The starting design is an 89-residue minibinder that lays one of its strands alongside a strand of the target, the type III secretion chaperone SpaK.

Target sequence: MQYIDIATLVKDALLSGGCAADMIGDLDSHSTIALDFNWSPTIYVGRRDDDIWLWSRLCEYHENSVDLHAASLLKEMMKKLSWVRNDHLCFNEDQGYLELRGLVALSALEDGEKFREALEGFLERADTFRALLK

Starting design: MLPRLIEEFTVEDPDDPAGSLIVKAFLDEDTGRLSLAVRRPNPDDDGGSRISVSASQPSVPVASEEEARRIARELAAAILAREAARRAQ

The predicted pose of the binder on its target:
Amino acid sequence: MQYIDIATLVKDALLSGGCAADMIGDLDSHSTIALDFNWSPTIYVGRRDDDIWLWSRLCEYHENSVDLHAASLLKEMMKKLSWVRNDHLCFNEDQGYLELRGLVALSALEDGEKFREALEGFLERADTFRALLK
Amino acid sequence: MLPRLIEEFTVEDPDDPAGSLIVKAFLDEDTGRLSLAVRRPNPDDDGGSRISVSASQPSVPVASEEEARRIARELAAAILAREAARRAQ
């Protein structure tokens, strides 16, 4: 597929959601973009080869907490998401943190509005998983 | 591998707390490059939901994660100094 300019895509998504243009700093399509929220986990947007990923640190990784909530986590992870390639997000552990990761579907990269929907969806999923782990 | 968030820190300007920098440092182990996402503090006194977007900085080559952590702090300090100098004009 064609080259995806994630800096432009993120900028267009934020503008379509009502973010003022002057609130958006210089973005680089070859660097990880961080979207910080007051009450939600940070969303990271990054390119790996031709793939666009979203990811977020949900909380510190505690095996006992994951074990306690495993059934709920699994059921929530089974929900299909049209903006994720192969329908499902995944978990990862890195540096003592539990991460939520998603490979963005090509259809969600078509324009800023579709990407905004993917970002909003990812944020909702991140909030949901973090709440389950409390 | 996706770039790893190896460090997150604040570089404070004691003379201008609003000019402090919030820094996230990413190490791309596949390319051996460090990149920074940098922003200023967002005021929370309104209590509303807000989005803050970090400005990307050009990546730099690094030889190790230890070097990446050291250079991230050096670059962040340099960025703060340049921003402070610009505001003083």
């Amino acid at each position: 597929m064609q080259y995806i300019d994630i800096a432009t895509l993120v900028k267009d998504a934020l503008l379509s959601g009502g973010c003022a243009a002057d609130m958006i700093g210089d973005l680089d399509s070859h660097s990880t973009i961080a979207l910080d929220f007051n009450w939600s986990p940070t969303i990271y947007v990054g390119r790996r080869d031709d793939d666009i990923w979203l990811w977020s640190r949900l909380c510190e990784y505690h095996e006992n907490s994951v074990d306690l909530h495993a059934a709920s986590l699994l059921k929530e992870m089974m929900k299909k998401l049209s903006w994720v390639r192969n329908d499902h997000l995944c978990f990862n552990e890195d540096q003592g943190y539990l991460e939520l990761r998603g490979l963005v579907a090509l259809s969600a990269l078509e324009d800023g509005e579709k990407f905004r929907e993917a970002l909003e969806g990812f944020l909702e999923r991140a909030d949901t998983f973090r709440a389950l782990l409390k | 591998m996706l770039p790893r968030l190896i460090e997150e820190f604040t570089v404070e300007d004691p003379d201008d707390p609003a000019g402090s920098l919030i820094v996230k440092a990413f190490l791309d182990e596949d390319t051996g490059r460090l990149s920074l996402a940098v922003r200023r503090p967002n005021p929370d006194d309104d209590g509303g939901s807000r989005i803050s977007v970090s400005a990307s900085q050009p990546s730099v080559p690094v030889a190790s994660e230890e070097e990446a952590r050291r250079i991230a702090r050096e670059l962040a300090a340099a960025i703060l100094a340049r921003e402070a100098a610009r505001r003083a004009q």

In and just before the binder's fourth strand, Arg50, Ser52 and Ser54 pair backbone to backbone with SpaK's Asn38, Asp36 and Ala34. Between them, Ile51 and Val53 meet the target's hydrophobic side chains, while the binder's Lys24 and Arg39 form salt bridges with SpaK's Asp36. All structures and binding effects here are computed, not measured. Each mutant is built on the best design so far, called the working design, and compared with it.

## Mutant 1

Q: The binder's Arg4 touches SpaK's Asp94 and hydrogen-bonds to its Gln95, while Ile51 rests on target Leu35 and Phe37. What do Arg4Thr and Ile51Val do?

A: They bring a predicted gain and are kept. Thr4 touches target Gln95, Val51 retains both partners, and the binder's Ala55 and Ser56 now reach SpaK's Leu27 and Ser31, respectively. The smaller valine may let the strand settle, though neither mutation is tested alone.

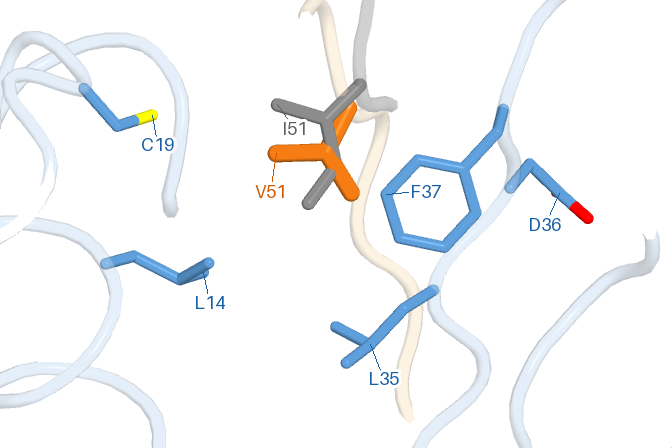
Ile51Val, with the old side chain gray, the new one orange, and target residues, including Leu35 and Phe37, blue. Dashes in these pictures mark polar contacts in a single prediction; the text follows the consensus of the predictions, so the two can differ.

## Mutant 2

Q: The binder's Pro3 touches SpaK's Trp55, Leu5 lies against target Arg57, and Glu65 grazes target Gln95. How do Pro3Asp, Leu5Arg and Glu65Leu fare?

A: The mutant scores below the working design. Asp3 and Arg5 hydrogen-bond to SpaK's Thr32 and Tyr44, but Arg5 sits near the target's positive Arg57, and repulsion may outweigh those bonds.

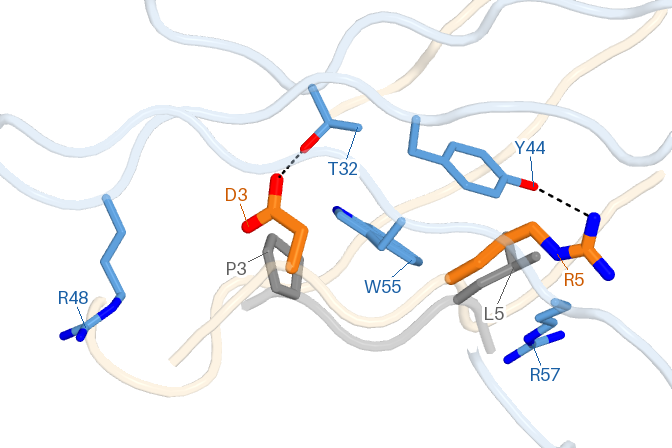
Leu5Arg and Pro3Asp with SpaK's Thr32, Tyr44 and Arg57.

## Mutant 3

Q: The binder's Asp46 skims SpaK's Asn38 and Trp39, Ser52 pairs with target Asp36, and Val53 contacts target Leu27 and Leu35. What follows from Asp46Glu, Ser52Glu and Val53Leu?

A: Predicted binding is weaker. Leu53 additionally reaches SpaK's Leu14 and Ile24, but the binder's Ala55 and Ser56 lose their recently gained contacts. Extra bulk may displace the strand's end.

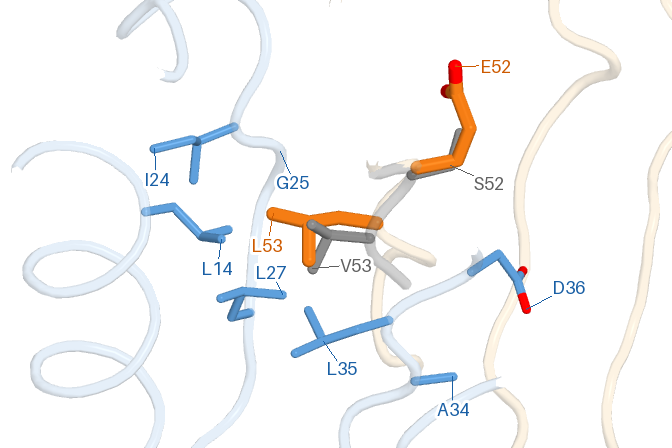
Val53Leu and Ser52Glu with SpaK's Leu14, Ile24, Leu27 and Asp36.

## Mutant 4

Q: The binder's Gly48 brushes SpaK's Asn38 and Trp39, Ser49 has no steady partner, and Ala55 touches target Leu27. What about Gly48Glu, Ser49Arg and Ala55Gln?

A: Predicted binding is stronger, and all three carry forward. Gln55 nestles among SpaK's Leu27, Asp28, Ser31 and Ile33, hydrogen-bonding to Asp28 and Ser31, while Glu48's backbone bonds to target Asn38. Glutamine's amide suits this polar loop and plausibly contributes, though its effect is not isolated.

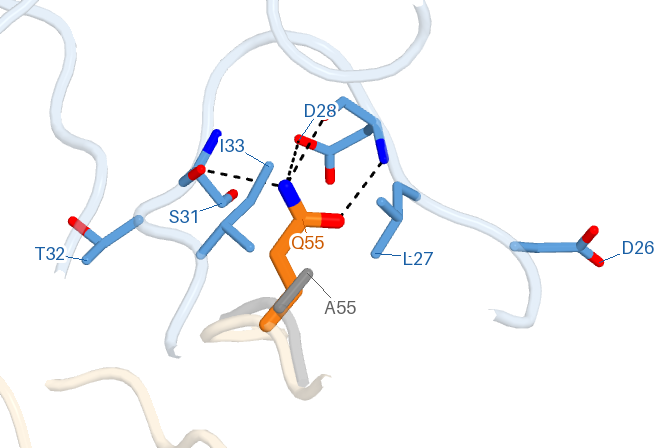
Ala55Gln with SpaK's Leu27, Asp28, Ser31 and Ile33.

## Mutant 5

Q: The binder's Arg49 lightly touches SpaK's Asn38 and Trp39, and Ser52 pairs with target Asp36. Where do Arg49Leu and Ser52His lead?

A: To a predicted loss. His52 keeps the pairing and bonds to SpaK's Asn38, but the binder's Arg50 loses its backbone bond to that residue, suggesting an unfavorable trade.

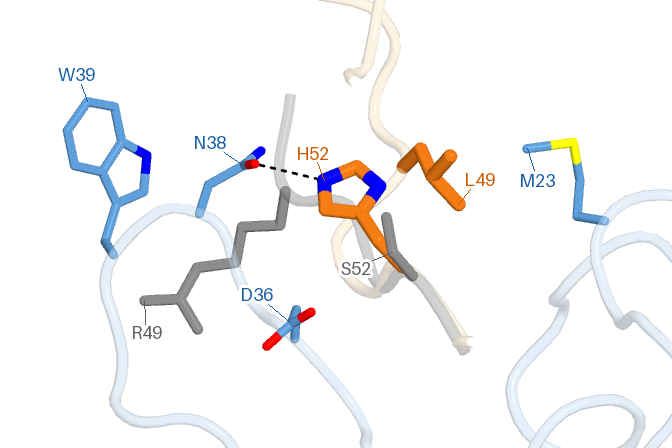
Ser52His and Arg49Leu with SpaK's Asp36, Asn38 and Trp39.

## Mutant 6

Q: The binder's Pro3 grazes SpaK's Thr32 and Trp55, while Gln55 bonds to target Asp28 and Ser31. How do Pro3Tyr and Gln55Glu compare?

A: They score below the working design. Tyr3 remains peripheral, and Glu55 loses the glutamine's network and lies near SpaK's Asp26. Glutamate cannot donate hydrogen bonds as an amide does, and this acidic loop probably repels it.

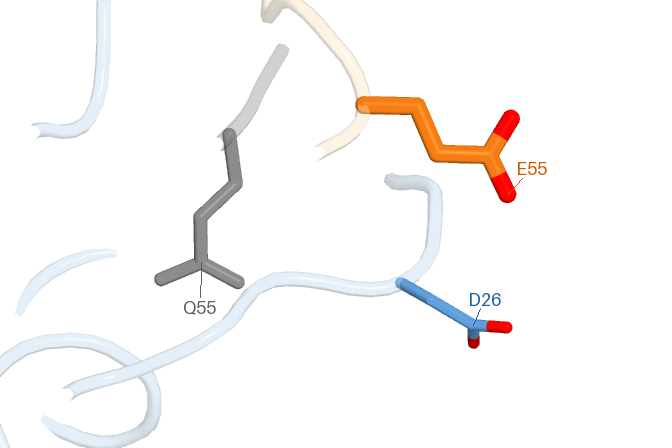
Gln55Glu near SpaK's Asp26, with the old binder overlaid on the new pose.

## Mutant 7

Q: The binder's Arg49 skims SpaK's Asn38 and Trp39, and Arg69, in the helix, hydrogen-bonds to target Gln95. What happens with Arg49Tyr and Arg69Pro?

A: Predicted binding is far weaker. Tyr49 meets SpaK's Phe37, but position 69 loses its bond. Proline may also disrupt the binder's helix.

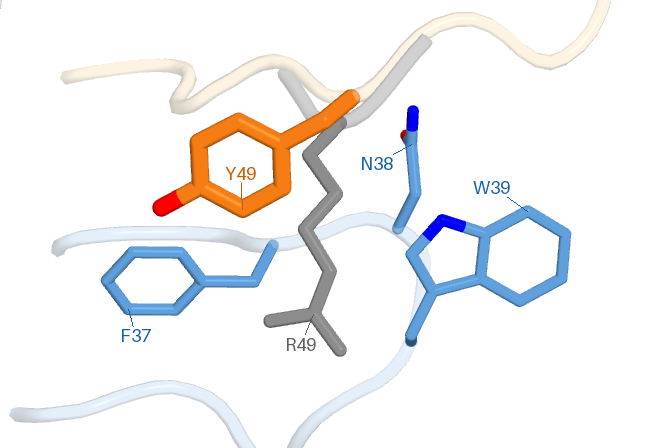
Arg49Tyr with SpaK's Phe37, Asn38 and Trp39.

## Mutant 8

Q: The binder's Leu5 contacts SpaK's Tyr44, Trp55 and Arg57, Glu8 lies near target Asp36, and Ser54 pairs with target Ala34. What do Leu5Ile, Glu8Thr and Ser54Glu yield?

A: A predicted loss. Ile5 loses target Trp55. Thr8 removes one negative charge near SpaK's Asp36, but Glu54 adds another, and the binder's Lys24 loses its salt bridge there, a plausible cost.

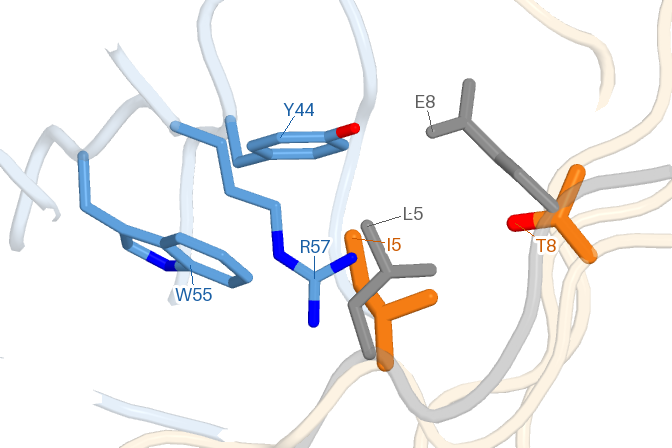
Leu5Ile and Glu8Thr with SpaK's Tyr44, Trp55 and Arg57.

## Mutant 9

Q: In the binder's loops, Glu48 bonds through its backbone to SpaK's Asn38, and Ser56 bonds to target Ser31 and Thr32. How do Glu48Ser and Ser56Val perform?

A: The mutant scores far below the working design. Both positions keep their backbone bonds, but Val56 presses against SpaK's Thr32 where serine offered a hydrogen bond. Branching may fit poorly here, though the contacts hardly explain so large a drop.

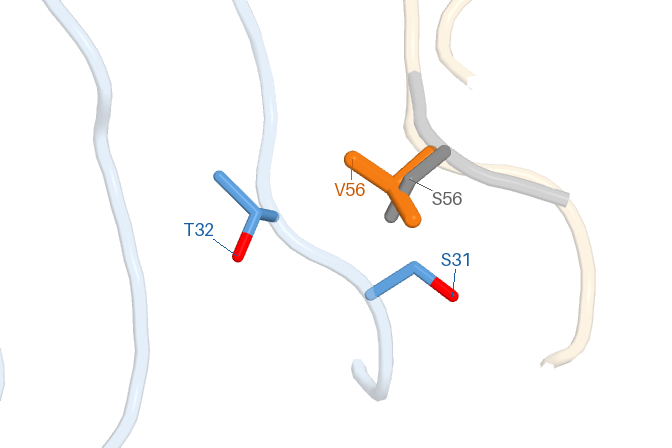
Ser56Val beside SpaK's Ser31 and Thr32.

## Mutant 10

Q: The binder's Ile6 brushes SpaK's Gln95, and Val51 sits against target Leu35 and Phe37. What comes of Ile6Leu and Val51His?

A: A large predicted loss. Leu6 stays marginal, while His51 reaches SpaK's Leu14 and keeps Phe37 but gives up Leu35. A larger, polar ring probably suits this hydrophobic patch poorly.

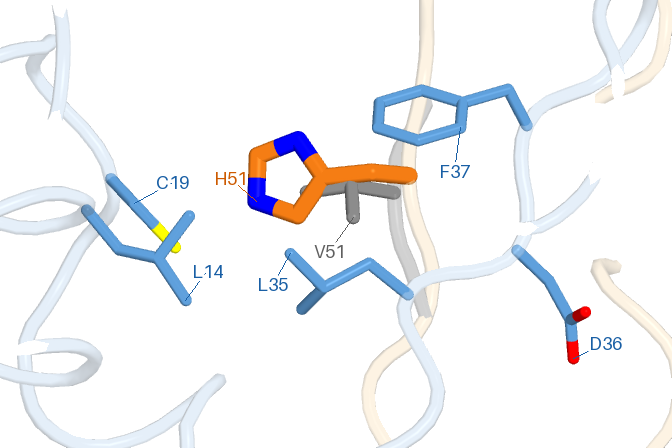
Val51His with SpaK's Leu14, Leu35 and Phe37.

## Mutant 11

Q: The binder's Arg39 forms a salt bridge with SpaK's Asp36, while the backbones of Arg50 and Ser52 bond to target Asn38 and Asp36. What about Arg39His, Arg50Asp and Ser52Gly?

A: Predicted binding is much weaker, and the binder cannot be placed reliably, so its contacts are unknown. Removing positive charge near SpaK's Asp36 and loosening the strand with glycine could both contribute.

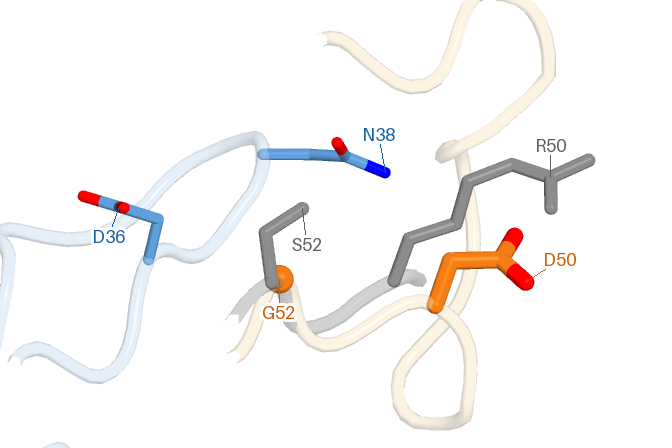
Arg50Asp and Ser52Gly with SpaK's Asp36 and Asn38.

## Mutant 12

Q: Neither Asn42, in a binder loop, nor Ala84, in its helix, steadily contacts SpaK. What do Asn42Leu and Ala84Lys do?

A: The mutant scores above the working design and replaces it. Leu42 lies against SpaK's Asp36, Phe37 and Asn38, while Lys84 makes no steady contact. Surface buried by the leucine is the likelier explanation.

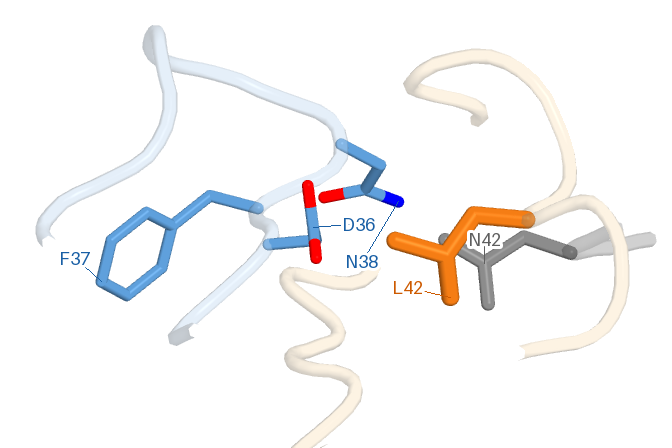
Asn42Leu with SpaK's Asp36, Phe37 and Asn38.

## Mutant 13

Q: The binder's Glu8 remains near SpaK's Asp36, and Val53 contacts target Met23, Leu27 and Leu35. Where do Glu8Ser and Val53Ala lead?

A: Predicted binding weakens, although the like-charge pairing disappears. Ala53 gains backbone bonds to SpaK's Met23 and Gly25 and touches its Ile24 and Leu27, but loses Leu35. Alanine may be too small to fill the site.

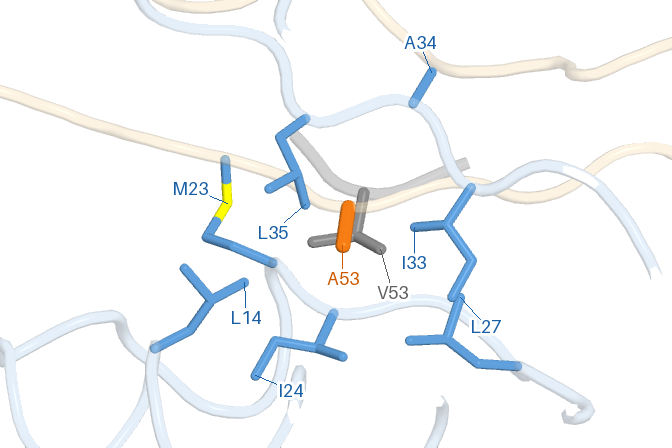
Val53Ala with SpaK's Met23, Ile24, Leu27 and Leu35.

## Mutant 14

Q: The binder's Met1 and Asp28 engage SpaK's Arg48, by a backbone bond and a salt bridge respectively. How do Met1Arg and Asp28Glu fare?

A: They score about level with the working design and are not kept. Arg1 preserves the backbone bond and Glu28 loses the salt bridge, which perhaps contributes little.

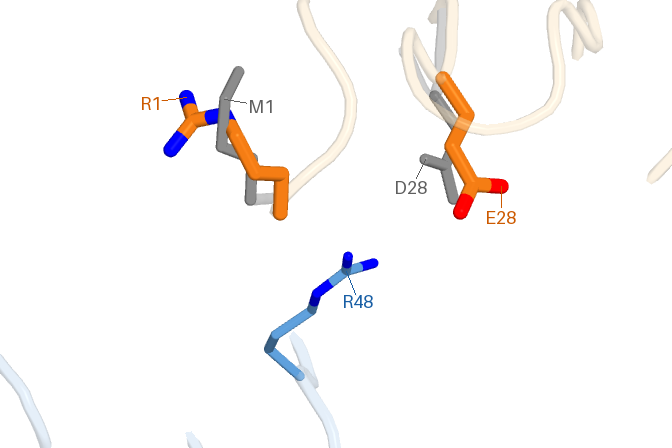
Met1Arg and Asp28Glu with SpaK's Arg48.

## Mutant 15

Q: The binder's Ser52 pairs with SpaK's Asp36, and Gln55 bonds to target Asp28 and Ser31. What follows from Ser52Pro and Gln55Ala?

A: The predicted loss is large, and both positions retain only glancing contacts. Proline lacks the backbone NH used in strand pairing, and alanine lacks glutamine's amide, so both probably hurt.

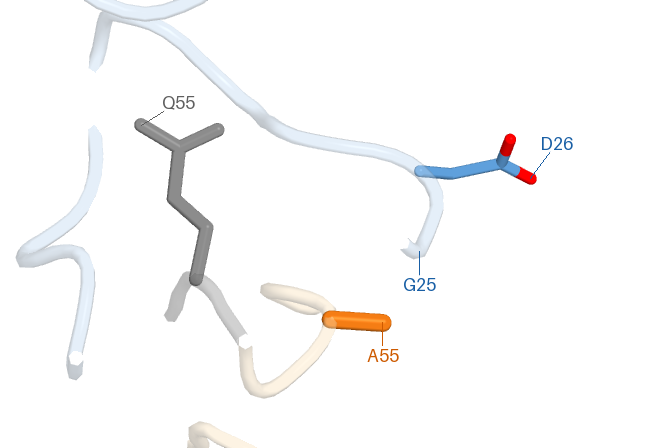
Gln55Ala near SpaK's Gly25 and Asp26, with the old binder overlaid on the new pose.

## Mutant 16

Q: The binder's Leu2 contacts SpaK's Gly46, Arg47 and Trp53, Ile6 grazes target Gln95, and Arg49 now rests on target Trp39. What happens with Leu2Ile, Ile6Val and Arg49Phe?

A: The mutant scores below the working design. Ile2 lies on SpaK's Trp53 and Trp55, and Phe49 adds target Phe37, but the binder's Leu42, Arg50 and Val53 lose contacts. The aromatic ring may unsettle its neighbors.

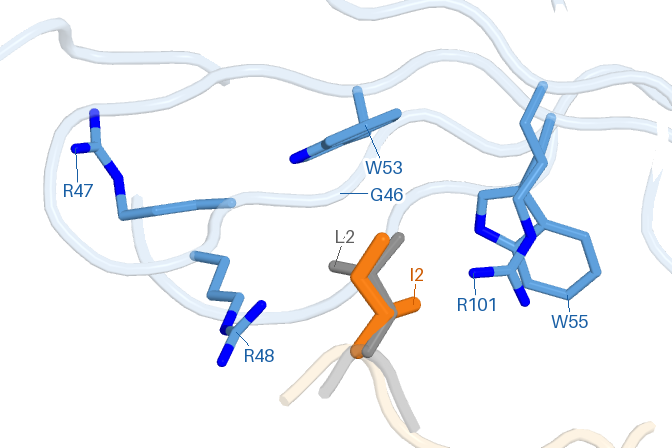
Leu2Ile with SpaK's Gly46, Arg47, Trp53 and Trp55.

## Mutant 17

Q: The binder's Arg40, in a loop, has no steady partner, and Ser56 bonds to SpaK's Ser31 and Thr32. What do Arg40Pro and Ser56Ala yield?

A: A predicted gain, and both are kept. Pro40 meets SpaK's Met23, Ala56 retains only the backbone pairing with target Thr32, and the binder's Gln57 bonds to the backbone of target Asp26. The new nonpolar contact may help, and small size may matter more than a hydroxyl at position 56.

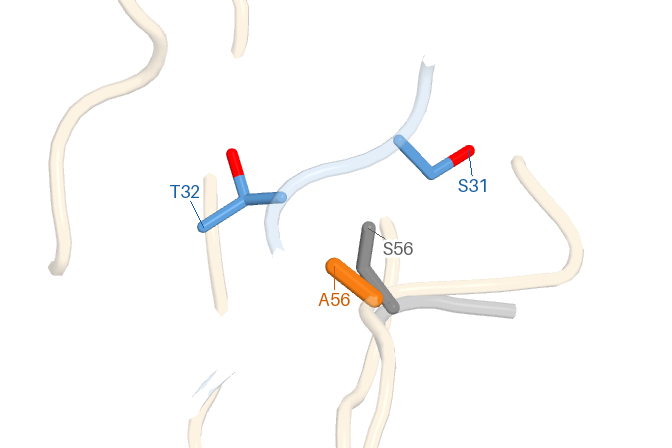
Ser56Ala beside SpaK's Ser31 and Thr32.

## What SpaK wants from a binder

Mutant 17 is the best overall, scoring far above the start with a confidently predicted interface. It carries Arg4Thr, Arg40Pro, Asn42Leu, Gly48Glu, Ser49Arg, Ile51Val, Ala55Gln, Ser56Ala and Ala84Lys.

Final design: MLPTLIEEFTVEDPDDPAGSLIVKAFLDEDTGRLSLAVRPPLPDDDGERRVSVSQAQPSVPVASEEEARRIARELAAAILAREKARRAQ

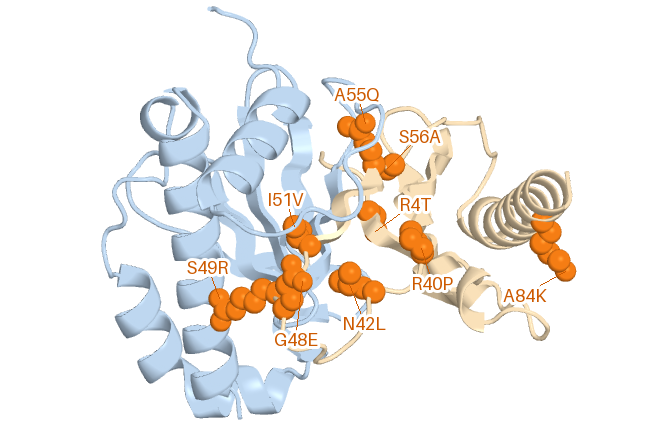
The final complex, with SpaK pale blue, the binder pale orange, and side chains that differ from the start as orange spheres.

Because mutations always come in groups here, preferences at single positions are inferences. The predictions favor a binder whose positions 50, 52, 54 and 56 pair with the backbone of SpaK's Asn38, Asp36, Ala34 and Thr32, with serine at 52 and 54 and a small residue at 56. They favor valines at 51 and 53 against the hydrophobic patch around target Leu35, and glutamine at 55 to bond with target Asp28 and Ser31. Around this strand, the favored binder keeps Lys24 and Arg39 beside SpaK's Asp36, retains leucines at 2 and 5, and adds nonpolar contacts through Pro40 and Leu42.

The predictions disfavor proline in the pairing strand or the helix, histidine at 51, a larger or smaller residue at 53, valine at 56, and new like charges near SpaK's Asp26, Asp36 or Arg57.